Designing a nanobody against a DUF2442 domain-containing protein

An isoleucine in a short helix, flanked by serine and glutamate, offers a greasy handhold on this DUF2442 domain-containing protein from Cytophagaceae. All structures and binding outcomes here were computed by a structure prediction model, and none was measured in an experiment.

Target sequence: MKSNQKHIREIRFEGDMIIIQGEKKSIKKAIADISQKLMHASSIERNTYKISPSGFGVHWPLIDEDLSFPNL

Starting nanobody: QVQLQESGGGLVQAGGSLRLSCAASGTPLSIYEIGWYRQAPGKEREFVAAIRRGGSTQYADSVKGRFTISRDNAKNTVYLQMNSLKPEDTAVYYCAVFPRSGSPAGGKAYWGQGTQVTVSS

Modelled complex:
Amino acid sequence: MKSNQKHIREIRFEGDMIIIQGEKKSIKKAIADISQKLMHASSIERNTYKISPSGFGVHWPLIDEDLSFPNL
Amino acid sequence: QVQLQESGGGLVQAGGSLRLSCAASGTPLSIYEIGWYRQAPGKEREFVAAIRRGGSTQYADSVKGRFTISRDNAKNTVYLQMNSLKPEDTAVYYCAVFPRSGSPAGGKAYWGQGTQVTVSS
Repeated sequence: MKSNQKHIREIRFEGDMIIIQGEKKSIKKAIADISQKLMHASSIERNTYKISPSGFGVHWPLIDEDLSFPNL
Repeated sequence: QVQLQESGGGLVQAGGSLRLSCAASGTPLSIYEIGWYRQAPGKEREFVAAIRRGGSTQYADSVKGRFTISRDNAKNTVYLQMNSLKPEDTAVYYCAVFPRSGSPAGGKAYWGQGTQVTVSS
């Protein structure tokens, strides 16, 4: 398991916001600004995700969505 | 404080059946979306089945027609009925609960400790 401060550790959802959590910092974005698939997804769909080996990407298999957050 | 306790795992021969239970304390399950996930050795955890607050269900393609998720709100328990089991179903099975979309305060998922299912050929 890599300890890189820029790598994504966790994804959380708070209202219409997505929180991309790294080791020491997080970013918060409106879901509507980044993905209509996530905006219309259920809690199960949103919370079923995989972080890419690079540590910058996230895949949601139940809605077939891929997003990248390289500026964490 | 939400706690989830899985039970019902064990060793079964291929073609057999098991029923997993996930009992919740500290919160009514009726307010969550609930899922079963599994993890085999050397593999990533994968989605198995979910039941939403309204009762609609979703299944991974690999288990459709064989597994059934259900919920008993009076017992605060969710079940996974697993029929026609195959060796590739061997894994630790976890239940998880997720707050609804739009929940305040960062809607935290809660996970059980898992129950082992082993399907022998």

Numbering runs sequentially along each chain, without an antibody scheme. That isoleucine is the target's Ile44, and the nanobody initially surrounded it with Glu33 (CDR1), Phe47 (framework), Ala50 (CDR2) and Phe98 (CDR3). Glu33 also hydrogen-bonded to the target backbone at Ser43 and Ile44. In CDR3, the Pro99 backbone bonded to the target's Ser43, and Ser101 to its Arg46. Framework Tyr37 hydrogen-bonded to target Thr48, and framework Glu44 formed a salt bridge with target Lys50. All mutations below were made in the nanobody, each time on the current lead, the best design up to that point.

The first mutant, Gly106Tyr with Gly107Arg in CDR3, was predicted to bind more weakly. The glycines had grazed the target's Arg12 and Phe13, and without them the model could not place the nanobody reliably. Large side chains may have crowded that strand or restricted the loop.

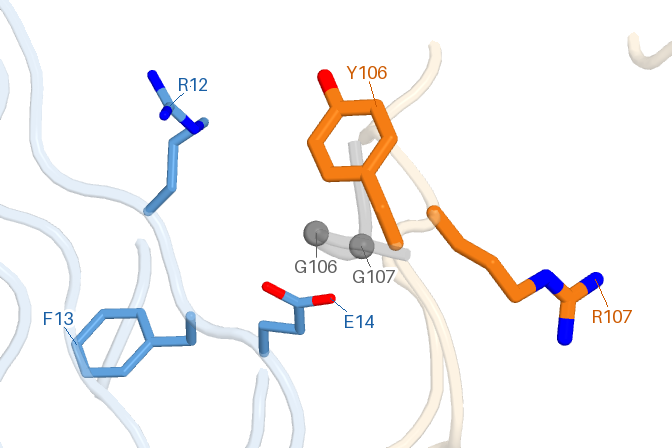
Gly106Tyr and Gly107Arg near target Arg12 and Phe13, with old side chains gray, new ones orange and target residues blue. In every panel, a dashed line is a polar contact in that particular model; the text follows the consensus of the predictions, so the two can differ.

Combining Pro28Thr in CDR1 with Arg52Tyr and Gly54Asp in CDR2 was computed to be unfavorable. Only Arg52 had reached the target, brushing Ser42 and Glu45. The mutant's pose was uncertain, and no single mutation could be blamed.

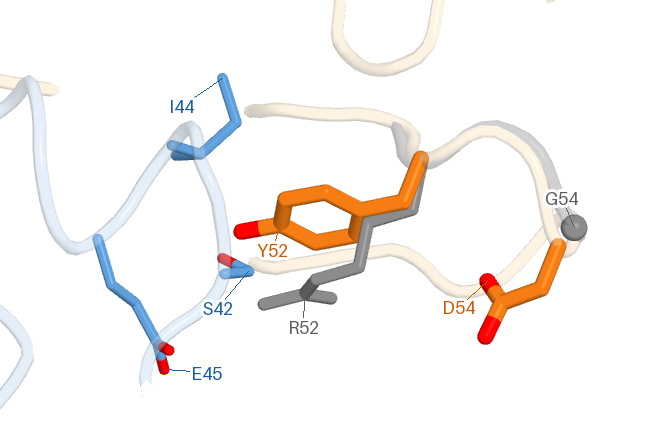
Arg52Tyr and Gly54Asp overlaid on the earlier pose, near target Ser42, Ile44 and Glu45.

With Arg100Thr in CDR3, the modelled interface improved, and this mutant became the current lead. Both side chains only skimmed the target's Ser43, so the local contacts did not explain the gain. In this design, nanobody Arg52 formed a salt bridge with target Glu45, and Ser101 had no stable partner.

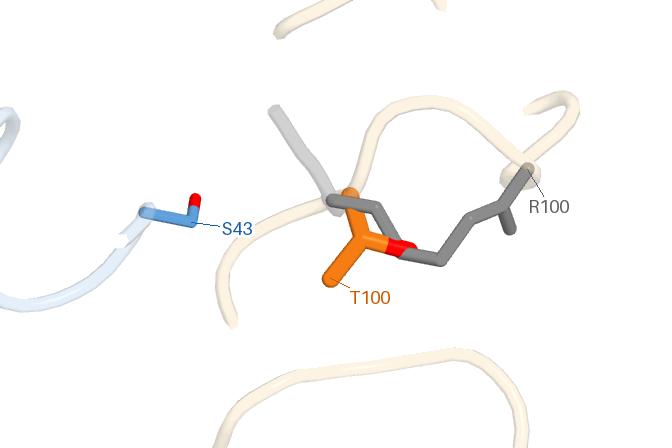
Arg100Thr beside target Ser43.

The CDR2 pair Arg52Tyr and Gln58Ile was predicted to bind much more weakly. Gln58 had lain lightly against the target's Glu45 and Leu62, while Arg52 had supplied a charge pairing that neutral tyrosine cannot. No dependable pose emerged.

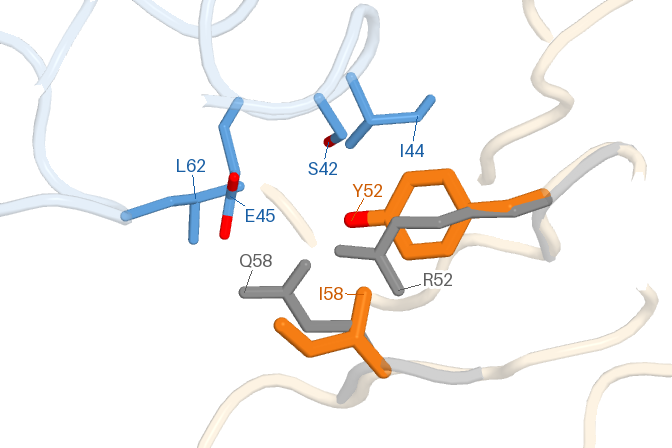
Arg52Tyr and Gln58Ile overlaid on the earlier pose, near target Ser42, Ile44, Glu45 and Leu62.

When Arg52Tyr was joined by Ser101Val and Ala109Gly in CDR3, the modelled interface deteriorated sharply. Neither CDR3 position had held a steady contact, which cast suspicion on the removal of Arg52, although the mutant's placement was too uncertain to inspect.

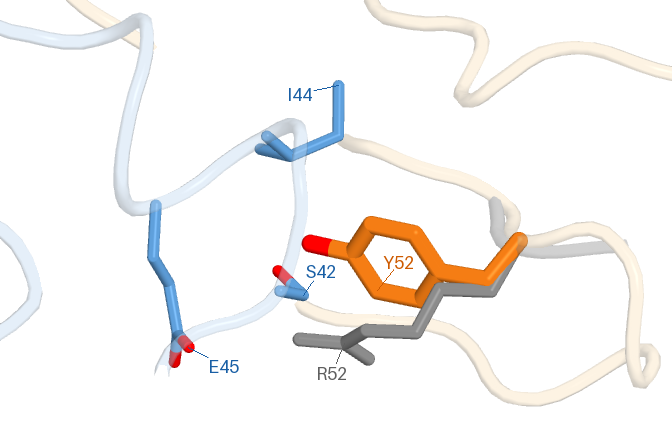
Arg52Tyr overlaid on the earlier pose, beside target Ser42, Ile44 and Glu45.

Arg52Tyr alone was predicted to be very harmful, and it too left the pose unresolved. This isolated the mutation: in this background, the nanobody seems to have depended on its salt bridge to the target's Glu45.

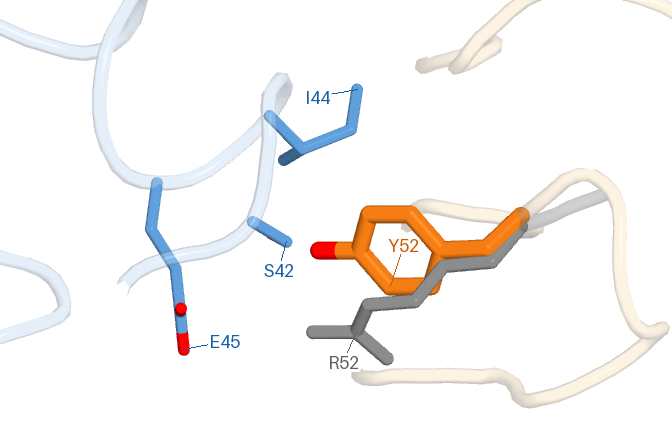
The single mutation Arg52Tyr overlaid on the earlier pose, near target Ser42, Ile44 and Glu45.

A mutant carrying Gly54Asp in CDR2 with Ser101Val and Lys108Thr in CDR3 was predicted to bind more tightly, and all three were carried forward. Positions 54 and 108 stayed clear of the target. Unlike the idle serine, Val101 nestled against the target's Ser42, Ser43 and Arg46 and made a backbone hydrogen bond to Ser43. Its compact, branched side chain was the likeliest contributor, though it was not tested alone. Arg52 now only brushed the target's Ser42 and Glu45.

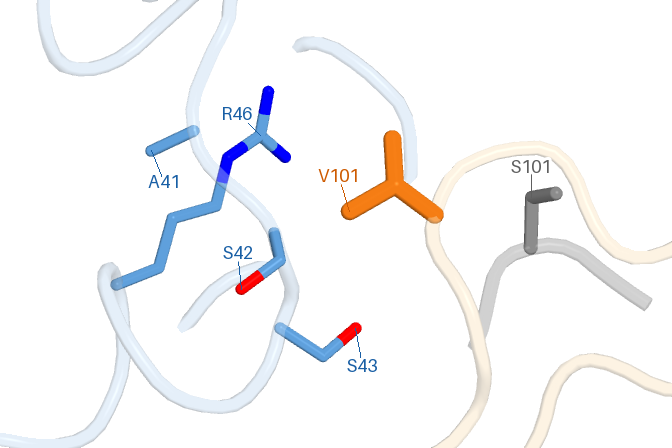
Ser101Val among target Ala41, Ser42, Ser43 and Arg46.

Phe98Leu in CDR3 was computed to be highly unfavorable. The ring had rested on the target's Ile44 and Asn47, and leucine gave no trustworthy pose. Hydrophobicity alone was apparently insufficient, and the broad, flat ring probably mattered.

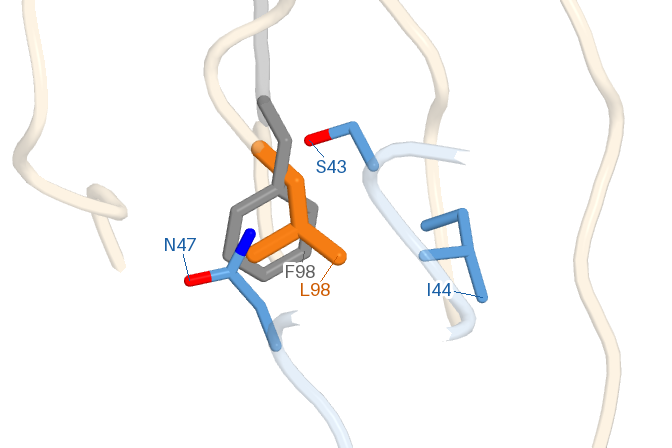
Phe98Leu near target Ser43, Ile44 and Asn47.

Pairing Glu33Thr with Phe98Ala was predicted to weaken binding greatly, and the model found no convincing arrangement. Besides losing the ring, this mutant shortened the side chain that had reached the target backbone at Ser43 and Ile44. Backbone amides at the start of a helix often welcome a carboxylate, but the cost of losing Glu33 could not be separated out.

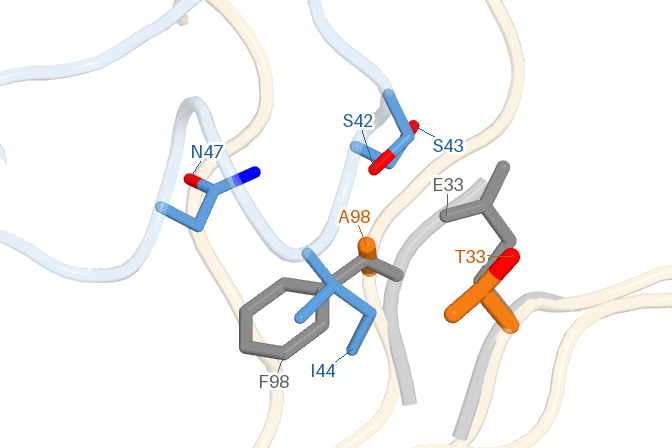
Glu33Thr and Phe98Ala overlaid on the earlier pose, near target Ser43, Ile44 and Asn47.

The modelled interface deteriorated badly with Ile34Thr in CDR1, Arg52Thr and the reversion Thr100Arg. The original residues had only grazed the target's Ser42 to Glu45 stretch, so their contacts hardly explained why the pose became uncertain. Position 34 usually points into a nanobody's core, where a polar threonine may be unsettling.

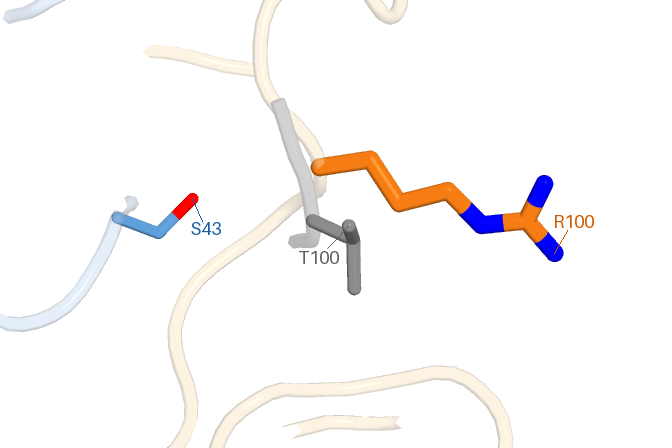
Thr100Arg overlaid on the earlier pose, beside target Ser43.

Arg53Pro in CDR2 with Val101Ser was predicted to be harmful. Position 53 had no lasting contact either way, but Ser101 gave up valine's hold on the helix and adjoining loop, merely skimming the target's Gly15. New contacts from nanobody Glu33 and Arg52 to target Ser42, and from the Phe98 backbone to Ser43, evidently did not compensate.

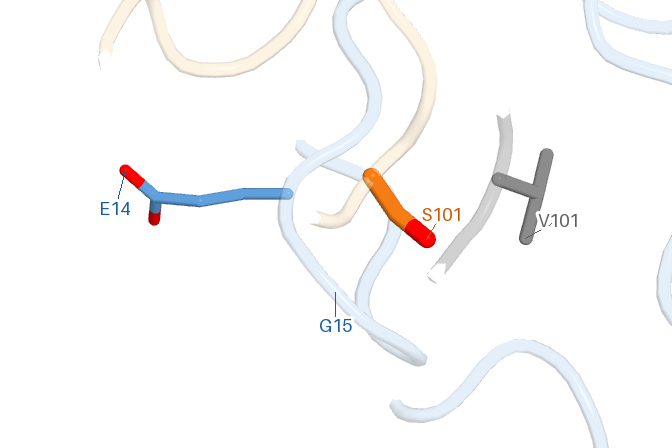
Val101Ser near target Glu14 and Gly15, with the old nanobody overlaid on the new pose.

Arg52Tyr with Gln58Ile, now on a design containing Asp54, Val101 and Thr108, was computed to be favorable and became the current lead. Tyr52 hydrogen-bonded to the target's Ser42 and lay against Ser42 and Ile44, while Ile58 lightly touched Ile44 and Leu62. The same pair had been very costly when Arg52 held a salt bridge. With that bridge already gone, tyrosine probably had little to lose and a ring and hydroxyl to offer.

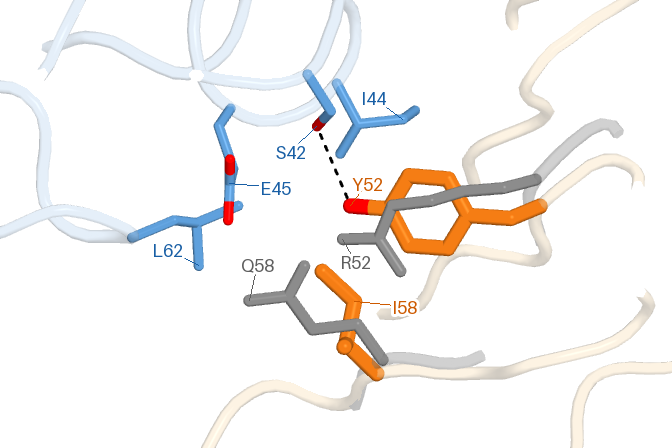
Arg52Tyr and Gln58Ile near target Ser42, Ile44, Glu45 and Leu62.

Thr100Pro and Ala109Gly in CDR3 were together predicted to be helpful, and both were kept. Position 100 still just grazed the target's Ser43, and position 109 remained out of contact. Elsewhere, nanobody Gly107 gained a backbone-to-backbone hydrogen bond with target Phe13, while Val101 stopped packing on Ser43. A rigid proline and a flexible glycine may have reshaped the loop.

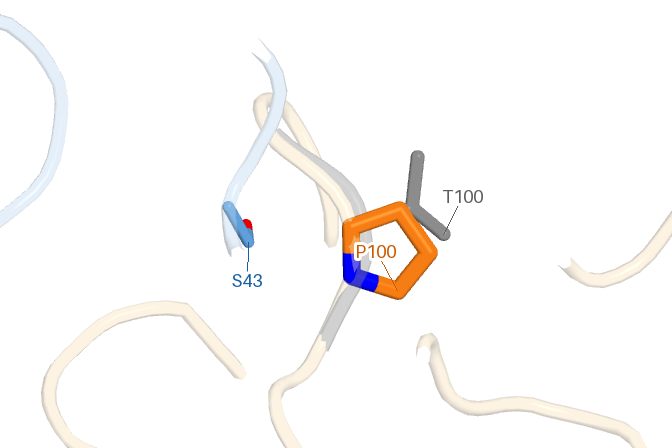
Thr100Pro beside target Ser43.

The mutant with Tyr52Ile, Val101Phe and Gly107Leu was predicted to bind far more weakly. Ile52 kept the packing but had no hydroxyl for the target's Ser42. Phe101 leaned only on Arg46, losing the backbone bond to Ser43, and Leu107 lost the bond to Phe13. Added packing of nanobody Phe47 on target Ile44, and of Ile58 on Glu45, apparently could not offset these losses.

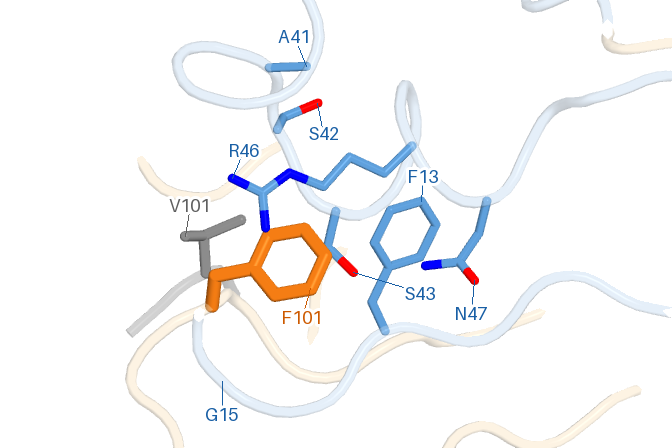
Val101Phe with target Phe13, Ser42, Ser43, Arg46 and Asn47.

Ile58Leu with Val101Asp was computed to be strongly unfavorable. Leu58 settled against the target's Leu62, but Asp101 only brushed Gly15, Ser43 and Arg46, forming no salt bridge with that arginine. The spot seemed to suit nonpolar packing better than an opposite charge.

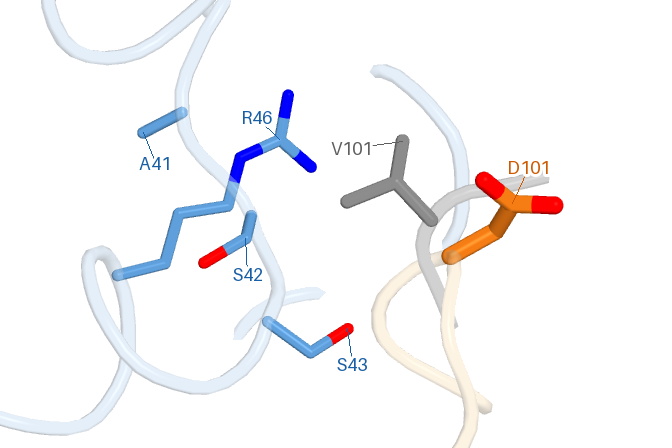
Val101Asp near target Ala41, Ser42, Ser43 and Arg46.

Glu33Ser, Ala50Tyr and Pro99Asn together made the modelled interface deteriorate severely, leaving no reliable pose. All three original residues had engaged the target's Ser43 or Ile44. Serine was probably too short to reach, tyrosine too large for alanine's place against Ile44, and asparagine less able to fix the loop's shape.

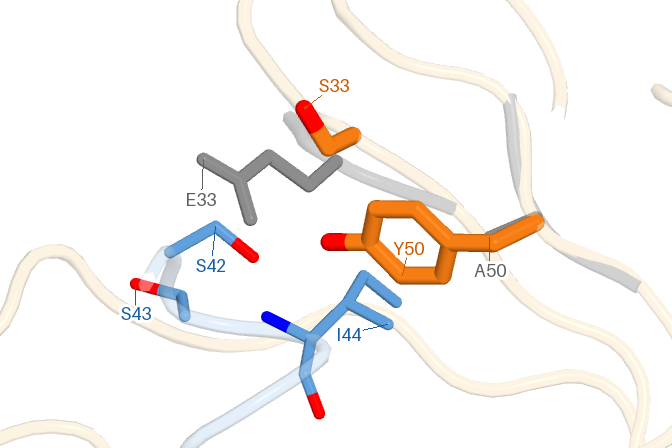
Glu33Ser and Ala50Tyr overlaid on the earlier pose, near target Ser42, Ser43 and Ile44.

Much weaker binding was predicted for Ile34Thr with the reversions Ile58Gln and Val101Ser. The isoleucines had made only glancing contacts, whereas Val101 had packed on the target's Ser42 and Arg46. The pose was uncertain, but the result agreed with the other mutants that replaced this valine.

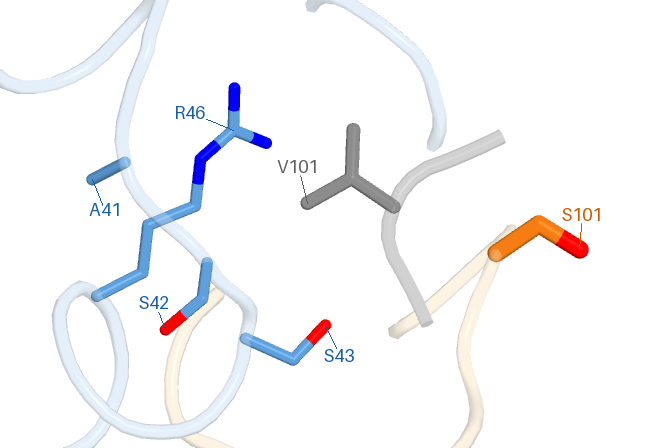
Val101Ser overlaid on the earlier pose, near target Ala41, Ser42, Ser43 and Arg46.

Ala50Gln with Tyr52Phe was predicted to be very harmful, and the nanobody could not be placed with confidence. Glutamine put a longer, polar side chain where alanine had met the target's Ile44, and phenylalanine lacked the hydroxyl for Ser42. Either could have been responsible.

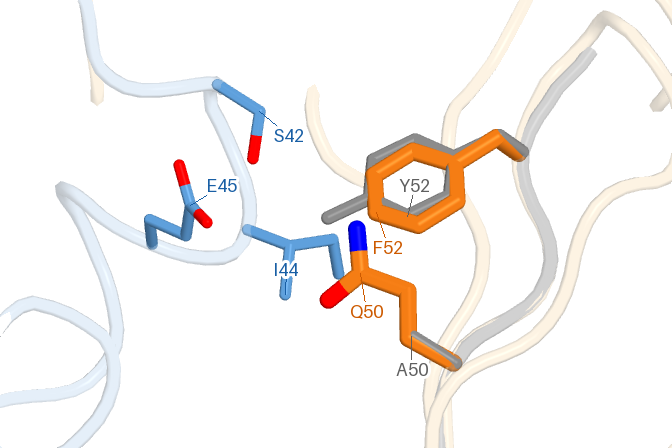
Tyr52Phe and Ala50Gln overlaid on the earlier pose, near target Ser42, Ile44 and Glu45.

The best design overall was therefore the one that gained Pro100 and Gly109. It differed from the start by Arg52Tyr, Gly54Asp, Gln58Ile, Arg100Pro, Ser101Val, Lys108Thr and Ala109Gly, and was predicted to bind far more tightly, with a confidently modelled interface.

Final nanobody: QVQLQESGGGLVQAGGSLRLSCAASGTPLSIYEIGWYRQAPGKEREFVAAIYRDGSTIYADSVKGRFTISRDNAKNTVYLQMNSLKPEDTAVYYCAVFPPVGSPAGGTGYWGQGTQVTVSS

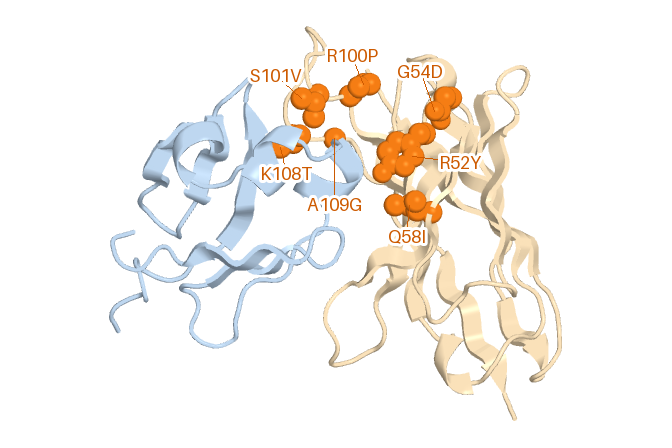
The final complex, with the target pale blue, the nanobody pale orange and side chains that differ from the start as orange spheres.

The predictions favored a binder that encloses the target's Ile44 and hydrogen-bonds to its neighbors. On the nanobody, that meant an aromatic ring at 98, a small residue at 50, and glutamate at 33 reaching the target backbone. Tyrosine at 52 served the target's Ser42 and Ile44, but was favored only once Arg52 no longer paired with Glu45. A compact hydrophobic residue at 101 suited Ser42 and Arg46, while the backbones of Pro99 and Val101 held Ser43 and that of Gly107 met Phe13. Framework Tyr37 and Phe47 covered the target's Thr48 and Leu62.

The predictions argued against shrinking Phe98 or Glu33, enlarging Ala50 or Gly107, dropping the Tyr52 hydroxyl, and placing polar, charged or bulky residues at 101. Of these, only the change at Phe98 was tested alone, so the other cautions are inferences from combined mutations.